Designing a minibinder against the ribonuclease P protein component

Target, ribonuclease P protein component: MAKTFSLKKANRLRKNRDFQIVYHRGRSQGSPLMALIARKSRYGYRVGFTCGKKVGNSVTRNRARRLMKENFRLMQGRIVGNWDMVFVGRAPIRDADFKAVGQSMEKLLLKAGIFK

Starting binder: DENKELAEKALKALDNFKEAIEKKKSKEELLKALKEAAGDVMKAMKSEEMKEIADINLTAIEDKFIDDDYDDDKAELFIDTIDFLKALIKNQ

Co-folded model of the target and the binder:
Amino acid sequence: MAKTFSLKKANRLRKNRDFQIVYHRGRSQGSPLMALIARKSRYGYRVGFTCGKKVGNSVTRNRARRLMKENFRLMQGRIVGNWDMVFVGRAPIRDADFKAVGQSMEKLLLKAGIFK
Amino acid sequence: DENKELAEKALKALDNFKEAIEKKKSKEELLKALKEAAGDVMKAMKSEEMKEIADINLTAIEDKFIDDDYDDDKAELFIDTIDFLKALIKNQ
């Protein structure tokens, strides 16, 4: 994978505490396939991808996280500003394809003011 | 009232799970404590938004616990998540 298209380690939420701050302090935007919880940050952007049991078993949840991660990776260049973001898969995502996930994600990022 | 009783039961179950982690109980005992806490926590959440946040946090513990061998590094993560869930219950 070319370096310019990768989702770099520096742009991923990794620490549990950082996820918890987003859950506690972030603002939510919802859609049928997923929710976006986001807050302003000081330096750059970081993203996490999560699913609960309502999405399915571990295989199904891993697929959902991969679909969200791959869509975000391809659209990350459009981010304006500094943000910590968590995407939460919802039950209907188990039946969604790559394109549907991407369309939902784009709409949420526009609604949150993170795109443009 | 019923909401207070549910919250107290969930807080107790989370404390039991935390204690099991601190006492380095077996994987089987930890999974049992996790399952009991997860059920009580979900019942204690008043809104769908709170249930969604609780579900993803409980699922993250379960995934880390089941997919990887348990070790002391995961104990800190689990305890941090337990404390977060307790705060959610107390503050809702």
């Amino acid at each position: 994978m070319a370096k310019t298209f990768s989702l770099k380690k520096a742009n991923r939420l990794r620490k549990n505490r950082d996820f918890q701050i987003v859950y506690h302090r972030g603002r939510s935007q919802g859609s049928p396939l997923m929710a976006l919880i986001a807050r302003k940050s000081r330096y750059g952007y970081r993203v996490g991808f999560t699913c609960g049991k309502k999405v399915g078993n571990s295989v199904t949840r891993n697929r959902a996280r991969r679909l969200m991660k791959e869509n975000f990776r391809l659209m990350q260049g459009r981010i304006v500003g500094n943000w910590d973001m968590v995407f939460v898969g919802r039950a209907p995502i188990r039946d969604a394809d790559f394109k549907a996930v991407g369309q939902s994600m784009e709409k949420l990022l526009l609604k949150a003011g993170i795109f443009k | 009232d019923e909401n207070k009783e549910l919250a107290e039961k969930a807080l107790k179950a989370l404390d039991n799970f935390k204690e099991a982690i601190e006492k380095k109980k077996s994987k089987e005992e930890l999974l049992k404590a996790l399952k009991e806490a997860a059920g009580d926590v979900m019942k204690a959440m008043k809104s769908e938004e709170m249930k969604e946040i609780a579900d993803i946090n409980l699922t993250a513990i379960e995934d880390k616990f089941i997919d990887d061998d348990y070790d002391d590094d995961k104990a800190e993560l689990f305890i941090d998540t337990i404390d977060f869930l307790k705060a959610l219950i107390k503050n809702q």

All structures and all effects on binding described here were computed rather than measured.

1. The first variant carried I53R and T59L in binder helix 3. I53 had rested against target Y23, while T59 had touched target G52 and R61 and hydrogen-bonded to the K53 backbone. The variant was predicted to bind far worse than the starting design. No reliable pose emerged, so contacts could not explain the result, although putting a charge in a hydrophobic position may have been costly.

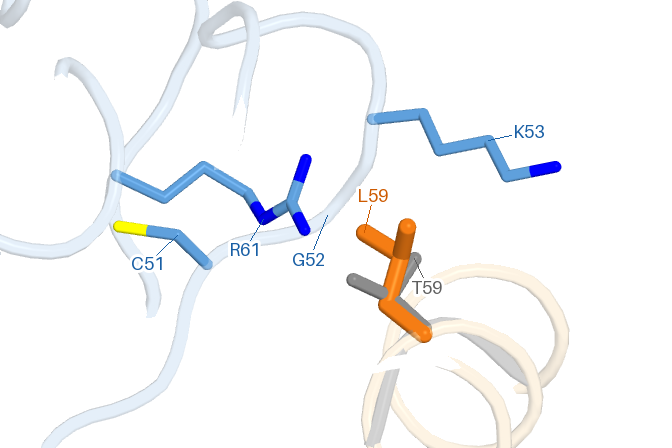
T59L laid onto the earlier design's pose near target C51, G52, K53 and R61, with the old side chain gray, the new one orange and target residues blue. Here and below, any dashes link polar atoms that lie close in one sampled model; the text follows the consensus of the predictions, so the two can differ.

2. D55W and N57I also lay in helix 3. D55 had sat against target G52 and hydrogen-bonded to the K53 backbone, and N57 had grazed target Y23. This pair ranked far worse than the start. The binder could not be placed with confidence. Tryptophan plausibly fitted poorly where a short carboxylate had met the target backbone, but neither replacement was tested alone.

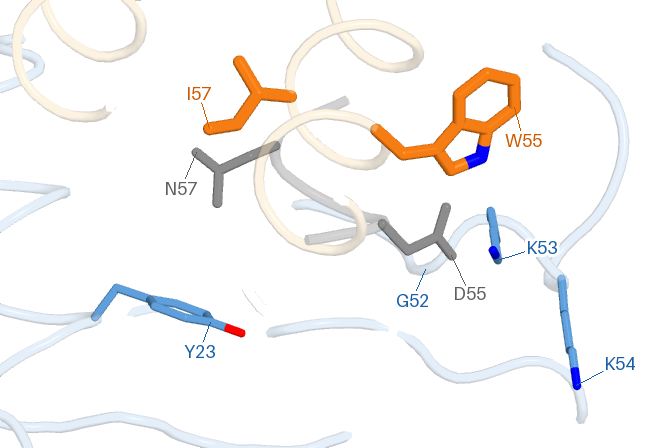
D55W and N57I with target Y23, G52, K53 and K54.

3. E62P in helix 3 was combined with F84H in helix 4. E62 had formed a salt bridge with target K53, and F84 had lain against target Q20 and Y23. The combination was predicted to be strongly deleterious, and its binding mode was uncertain. Proline may have distorted the helix, and histidine may have been too polar to stand in for the phenyl ring.

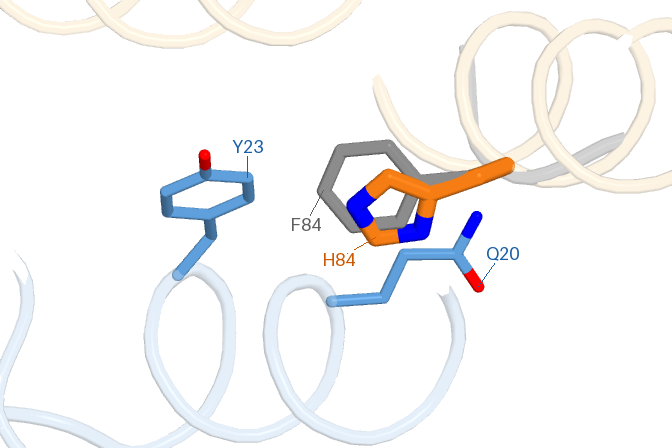
F84H laid onto the earlier design's pose, beside target Q20 and Y23.

4. D55E and E62W altered the binder residues that had engaged the backbone and the charged side chain of target K53, respectively. The variant underperformed the start in silico. E55 touched target G52 and K54 and bonded to the K54 backbone instead, while W62 leaned on target K53. Polar contacts appeared with target R17 and Q20, but binder E48 lost its salt bridge to K54. Weaker charge pairing with the lysines probably outweighed the gains.

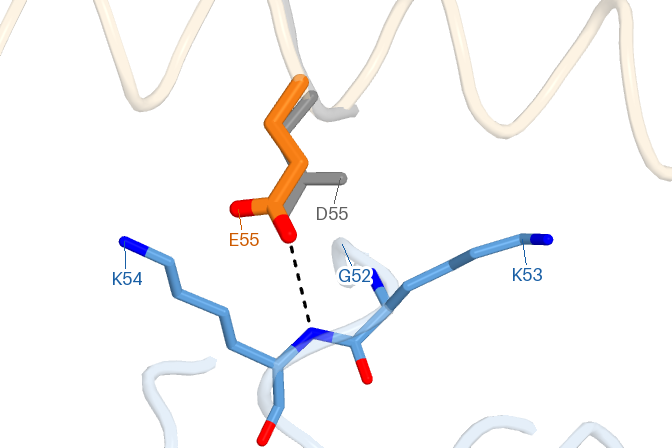
D55E with target G52, K53 and K54.

5. E62K and D80R each reversed a charge. E62 had paired with target K53, whereas D80, in helix 4, had only brushed target N16 and Q20. Together they were predicted to diminish binding. K62 found no lasting partner, R80 lay against target R17, and binder E48 again parted from target K54. Both new positive charges faced basic parts of the target, making repulsion a likely cause.

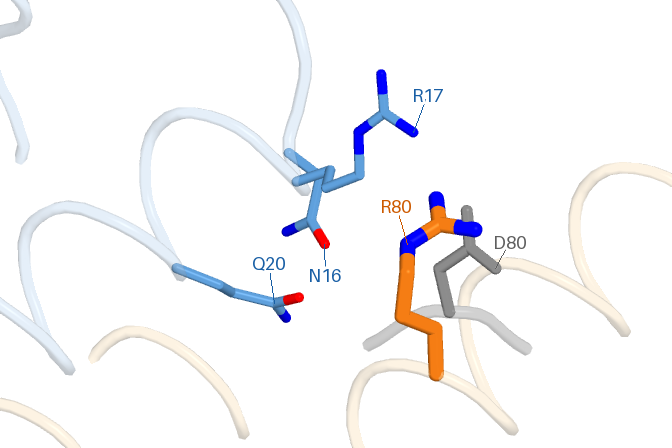
D80R with target N16, R17 and Q20.

6. M42I in helix 2 and N91K in helix 4 replaced residues that had no persistent contact with the target. This variant ranked better and became the best design so far, so both replacements were carried forward. I42 stayed off the interface, K91 just reached target H24, and binder I53 gained contact with target I37. These small differences did not clearly explain the gain; the helices may have settled differently.

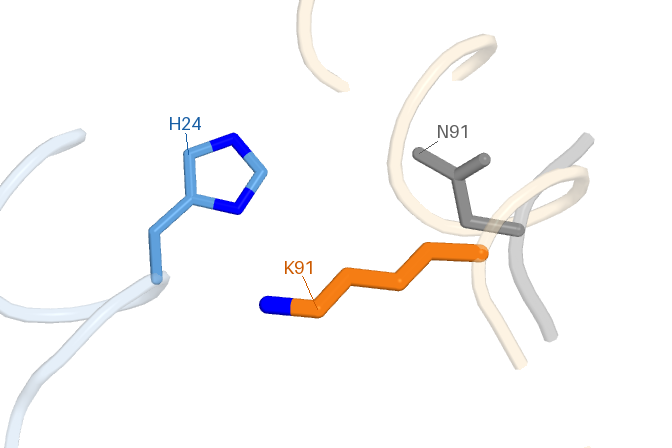
N91K with target H24.

7. I56V came with F84W. In helix 3, I56 had nestled among target Y23, T50, C51 and V88, and F84 had touched target Q20, Y23 and H24. Predicted binding was far worse than for the best design so far. V56 retained only T50 and C51, and W84 only Q20 and Y23. The bulky indole may have seated helix 4 poorly, though its effect could not be separated from that of valine.

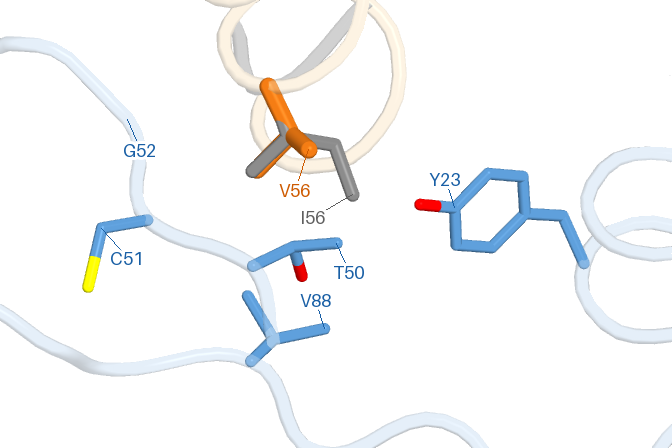
I56V with target Y23, T50, C51, G52 and V88.

8. T59D and F84L were tried together. T59 had contacted target G52, K53 and R61, with a hydrogen bond to the K53 backbone, and F84 had covered target Q20, Y23 and H24. The pair was predicted to be neutral and was not kept. L84 preserved the ring's contacts, suggesting that aromaticity was dispensable. D59 touched only target K53, and binder D55 lost its backbone bond, perhaps offset by a new salt bridge from binder E49 to target R90.

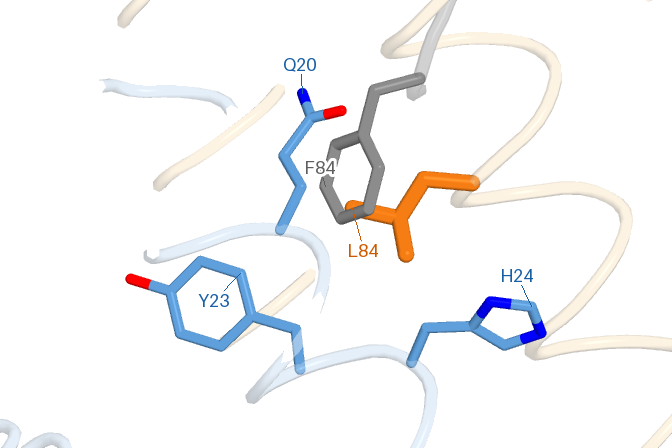
F84L with target Q20, Y23 and H24.

9. E48Y and D55L replaced acids in helix 3. E48 had made glancing contact with target K54, and D55 had met target G52 and the K53 backbone. In silico, the variant underperformed by a wide margin. Y48 lay against target R90 and L55 against K54, while neither binder position 55 nor T59 still bonded to the K53 backbone. Leucine's larger, nonpolar side chain probably suited this basic, polar segment poorly.

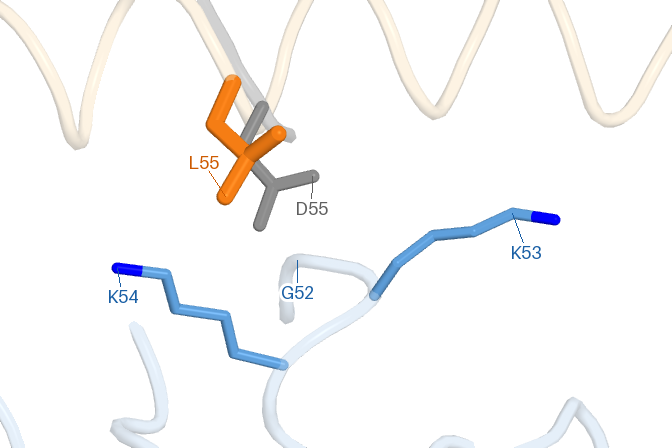
D55L with target G52, K53 and K54.

10. N57A was paired with F84I. N57 had skimmed target Y23, and F84 had rested on target Q20, Y23 and H24. The result ranked far below the best design so far. With no trustworthy pose, any explanation remained tentative: branching close to the backbone may have kept isoleucine from fitting as leucine had, and alanine offered no polar group.

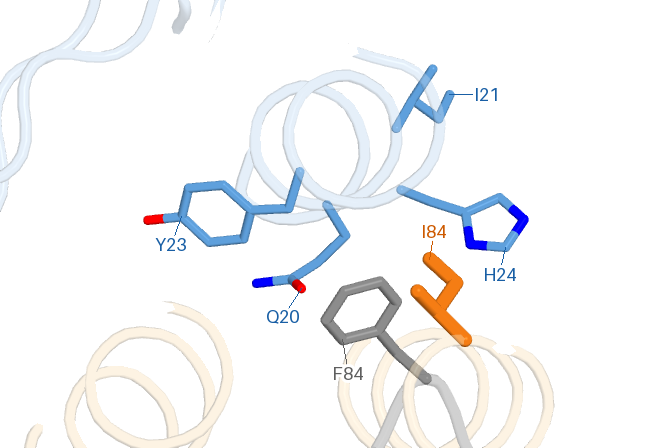
F84I with target Q20, I21, Y23 and H24.

11. D55H and T81N changed hydrogen-bonding residues. D55 had bonded to the backbone of target K53, and T81, in helix 4, to target N16. These replacements were predicted to diminish binding sharply, and the complex had no well-defined arrangement. Histidine may have lacked the compact shape and negative charge suited to position 55, although T81N could also have contributed.

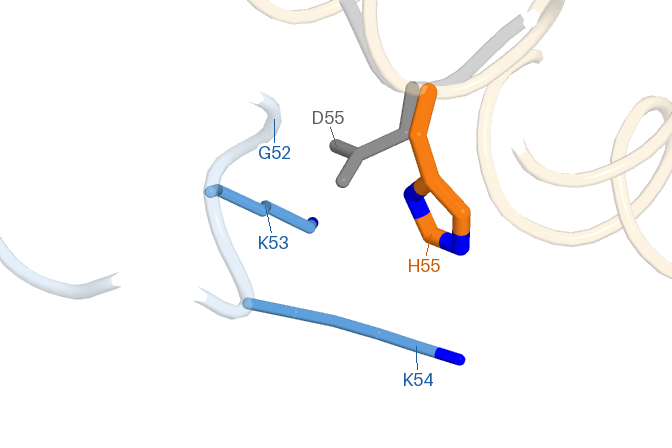
D55H with target G52, K53 and K54.

12. E49I and N57Q both fell in helix 3. E49 had hydrogen-bonded to target S28, and N57 had lightly touched target Y23. The variant was predicted to bind better, and both replacements joined the best design so far. I49 made hydrophobic contact with target I37, while Q57 hydrogen-bonded to target N16 and Q20 and lay along Y23. Binder T81 also gained a bond to target Q20, and binder K91 to the H24 backbone. Glutamine's extra methylene probably brought its amide within reach of these partners, and I49 may have helped too.

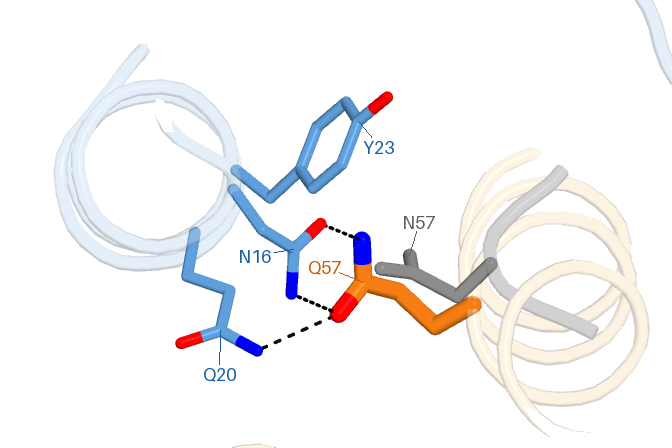
N57Q with target N16, Q20 and Y23.

13. Q57M was combined with L88Y in helix 4. Q57 had bonded to target N16 and Q20 and touched Y23, while binder L88 had grazed target H24. The pair ranked far worse. M57 still touched Q20 and Y23 but made no hydrogen bonds, and Y88 had no stable partner. The binder shifted, separating its I49 from target I37 and its L77 from target N16. Losing the amide may have removed an anchor.

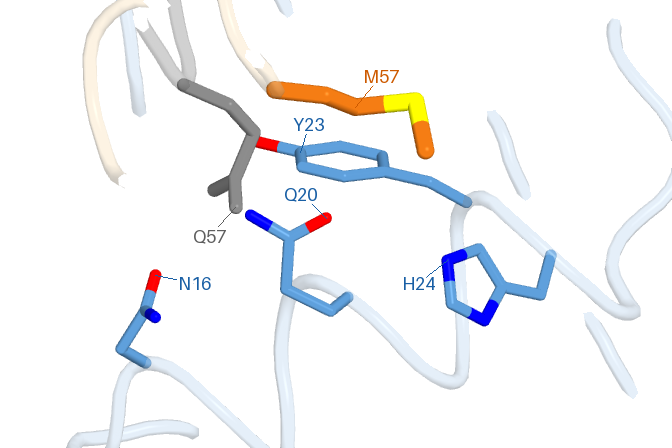
Q57M with target N16, Q20, Y23 and H24.

14. I49L and A87T followed. I49 had touched target I37, and A87, in helix 4, had sat at the fringe of target H24. The variant ranked about level with the best design so far, which was retained. Both new residues kept those contacts; binder D55 regained target G52, while binder T81 lost its bond to target Q20. Either aliphatic isomer seemed adequate at position 49.

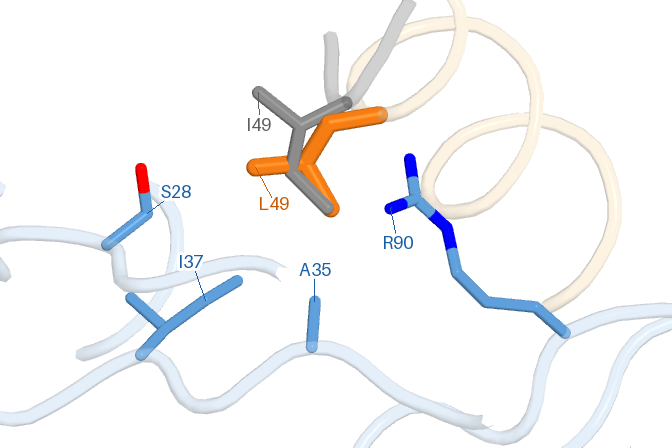
I49L with target S28, A35, I37 and R90.

15. L77N and F84W both lay in helix 4. L77 had leaned on target N16, and F84 on target Q20 and Y23. The replacements were predicted to be deleterious. N77 lost steady contact with the target, whereas W84 kept the ring's partners and added a hydrogen bond to the Q20 backbone. That bond apparently did not make up for the missing leucine contact, the indole's bulk, or both.

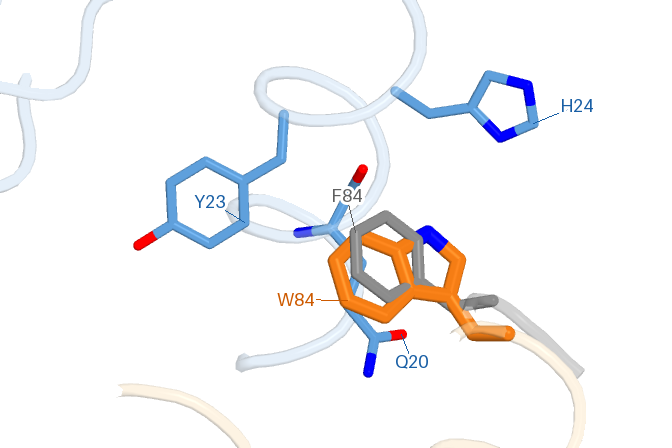
F84W with target Q20, Y23 and H24.

16. E48K and I56A were made in helix 3. E48 had no regular target partner at this stage, and I56 had contacted target T50, C51, G52 and V88. The variant outperformed the best design so far in silico, and both replacements were kept. A56 touched only T50, and K48 sat near the like-charged target R90, neither an obvious advantage. However, binder D55 gained contact with target G52 and a bond to the K54 backbone, and binder T59 bonded to the K53 backbone. The small, helix-favoring alanine may have let helix 3 approach this segment more closely.

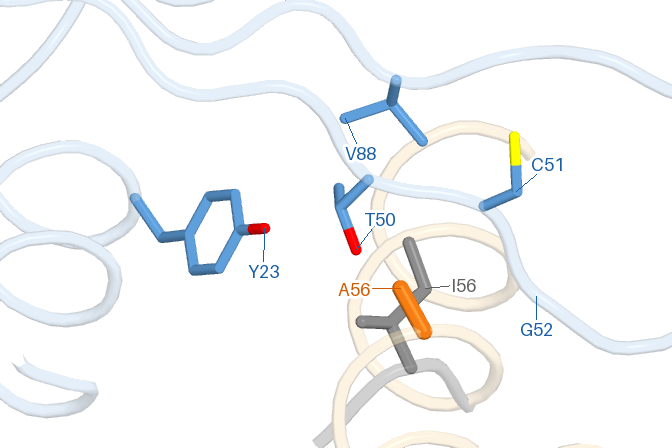
I56A with target Y23, T50, C51, G52 and V88.

The best design overall was variant 16, which carried M42I, E48K, E49I, I56A, N57Q and N91K. It was predicted to bind far better than the start, with a confidently modelled interface.

Final binder: DENKELAEKALKALDNFKEAIEKKKSKEELLKALKEAAGDVIKAMKSKIMKEIADAQLTAIEDKFIDDDYDDDKAELFIDTIDFLKALIKKQ

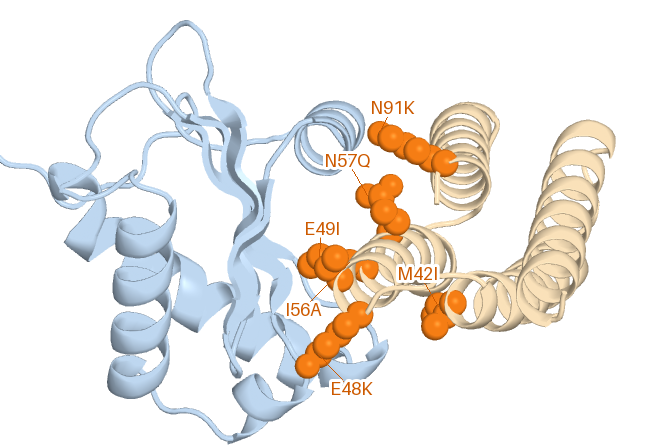
The whole final complex, with the target pale blue, the binder pale orange and the side chains that differ from the start as orange spheres.

The predictions favored a binder whose helices 3 and 4 presented acids to the target's basic residues: binder E52, E62, D63 and D80 paired with target R90, K53, R61 and R17, respectively. They also favored short polar side chains, binder D55 and T59, against the target backbone around K53, with alanine sufficient at neighboring position 56. Along the target helix bearing N16, Q20 and Y23, binder Q57 and T81 supplied hydrogen bonds, while I53, L77 and F84 supplied hydrophobic surface. Leucine appeared tolerable at binder positions 49 and 84.

The predictions disfavored variants with larger residues at binder position 55, without the acid at 62, with methionine in place of Q57, or with tryptophan, histidine or isoleucine at 84. Variants that put charged or polar residues in place of I53 or L77 also fared poorly. Because every replacement came with another, these preferences for individual positions remained inferences.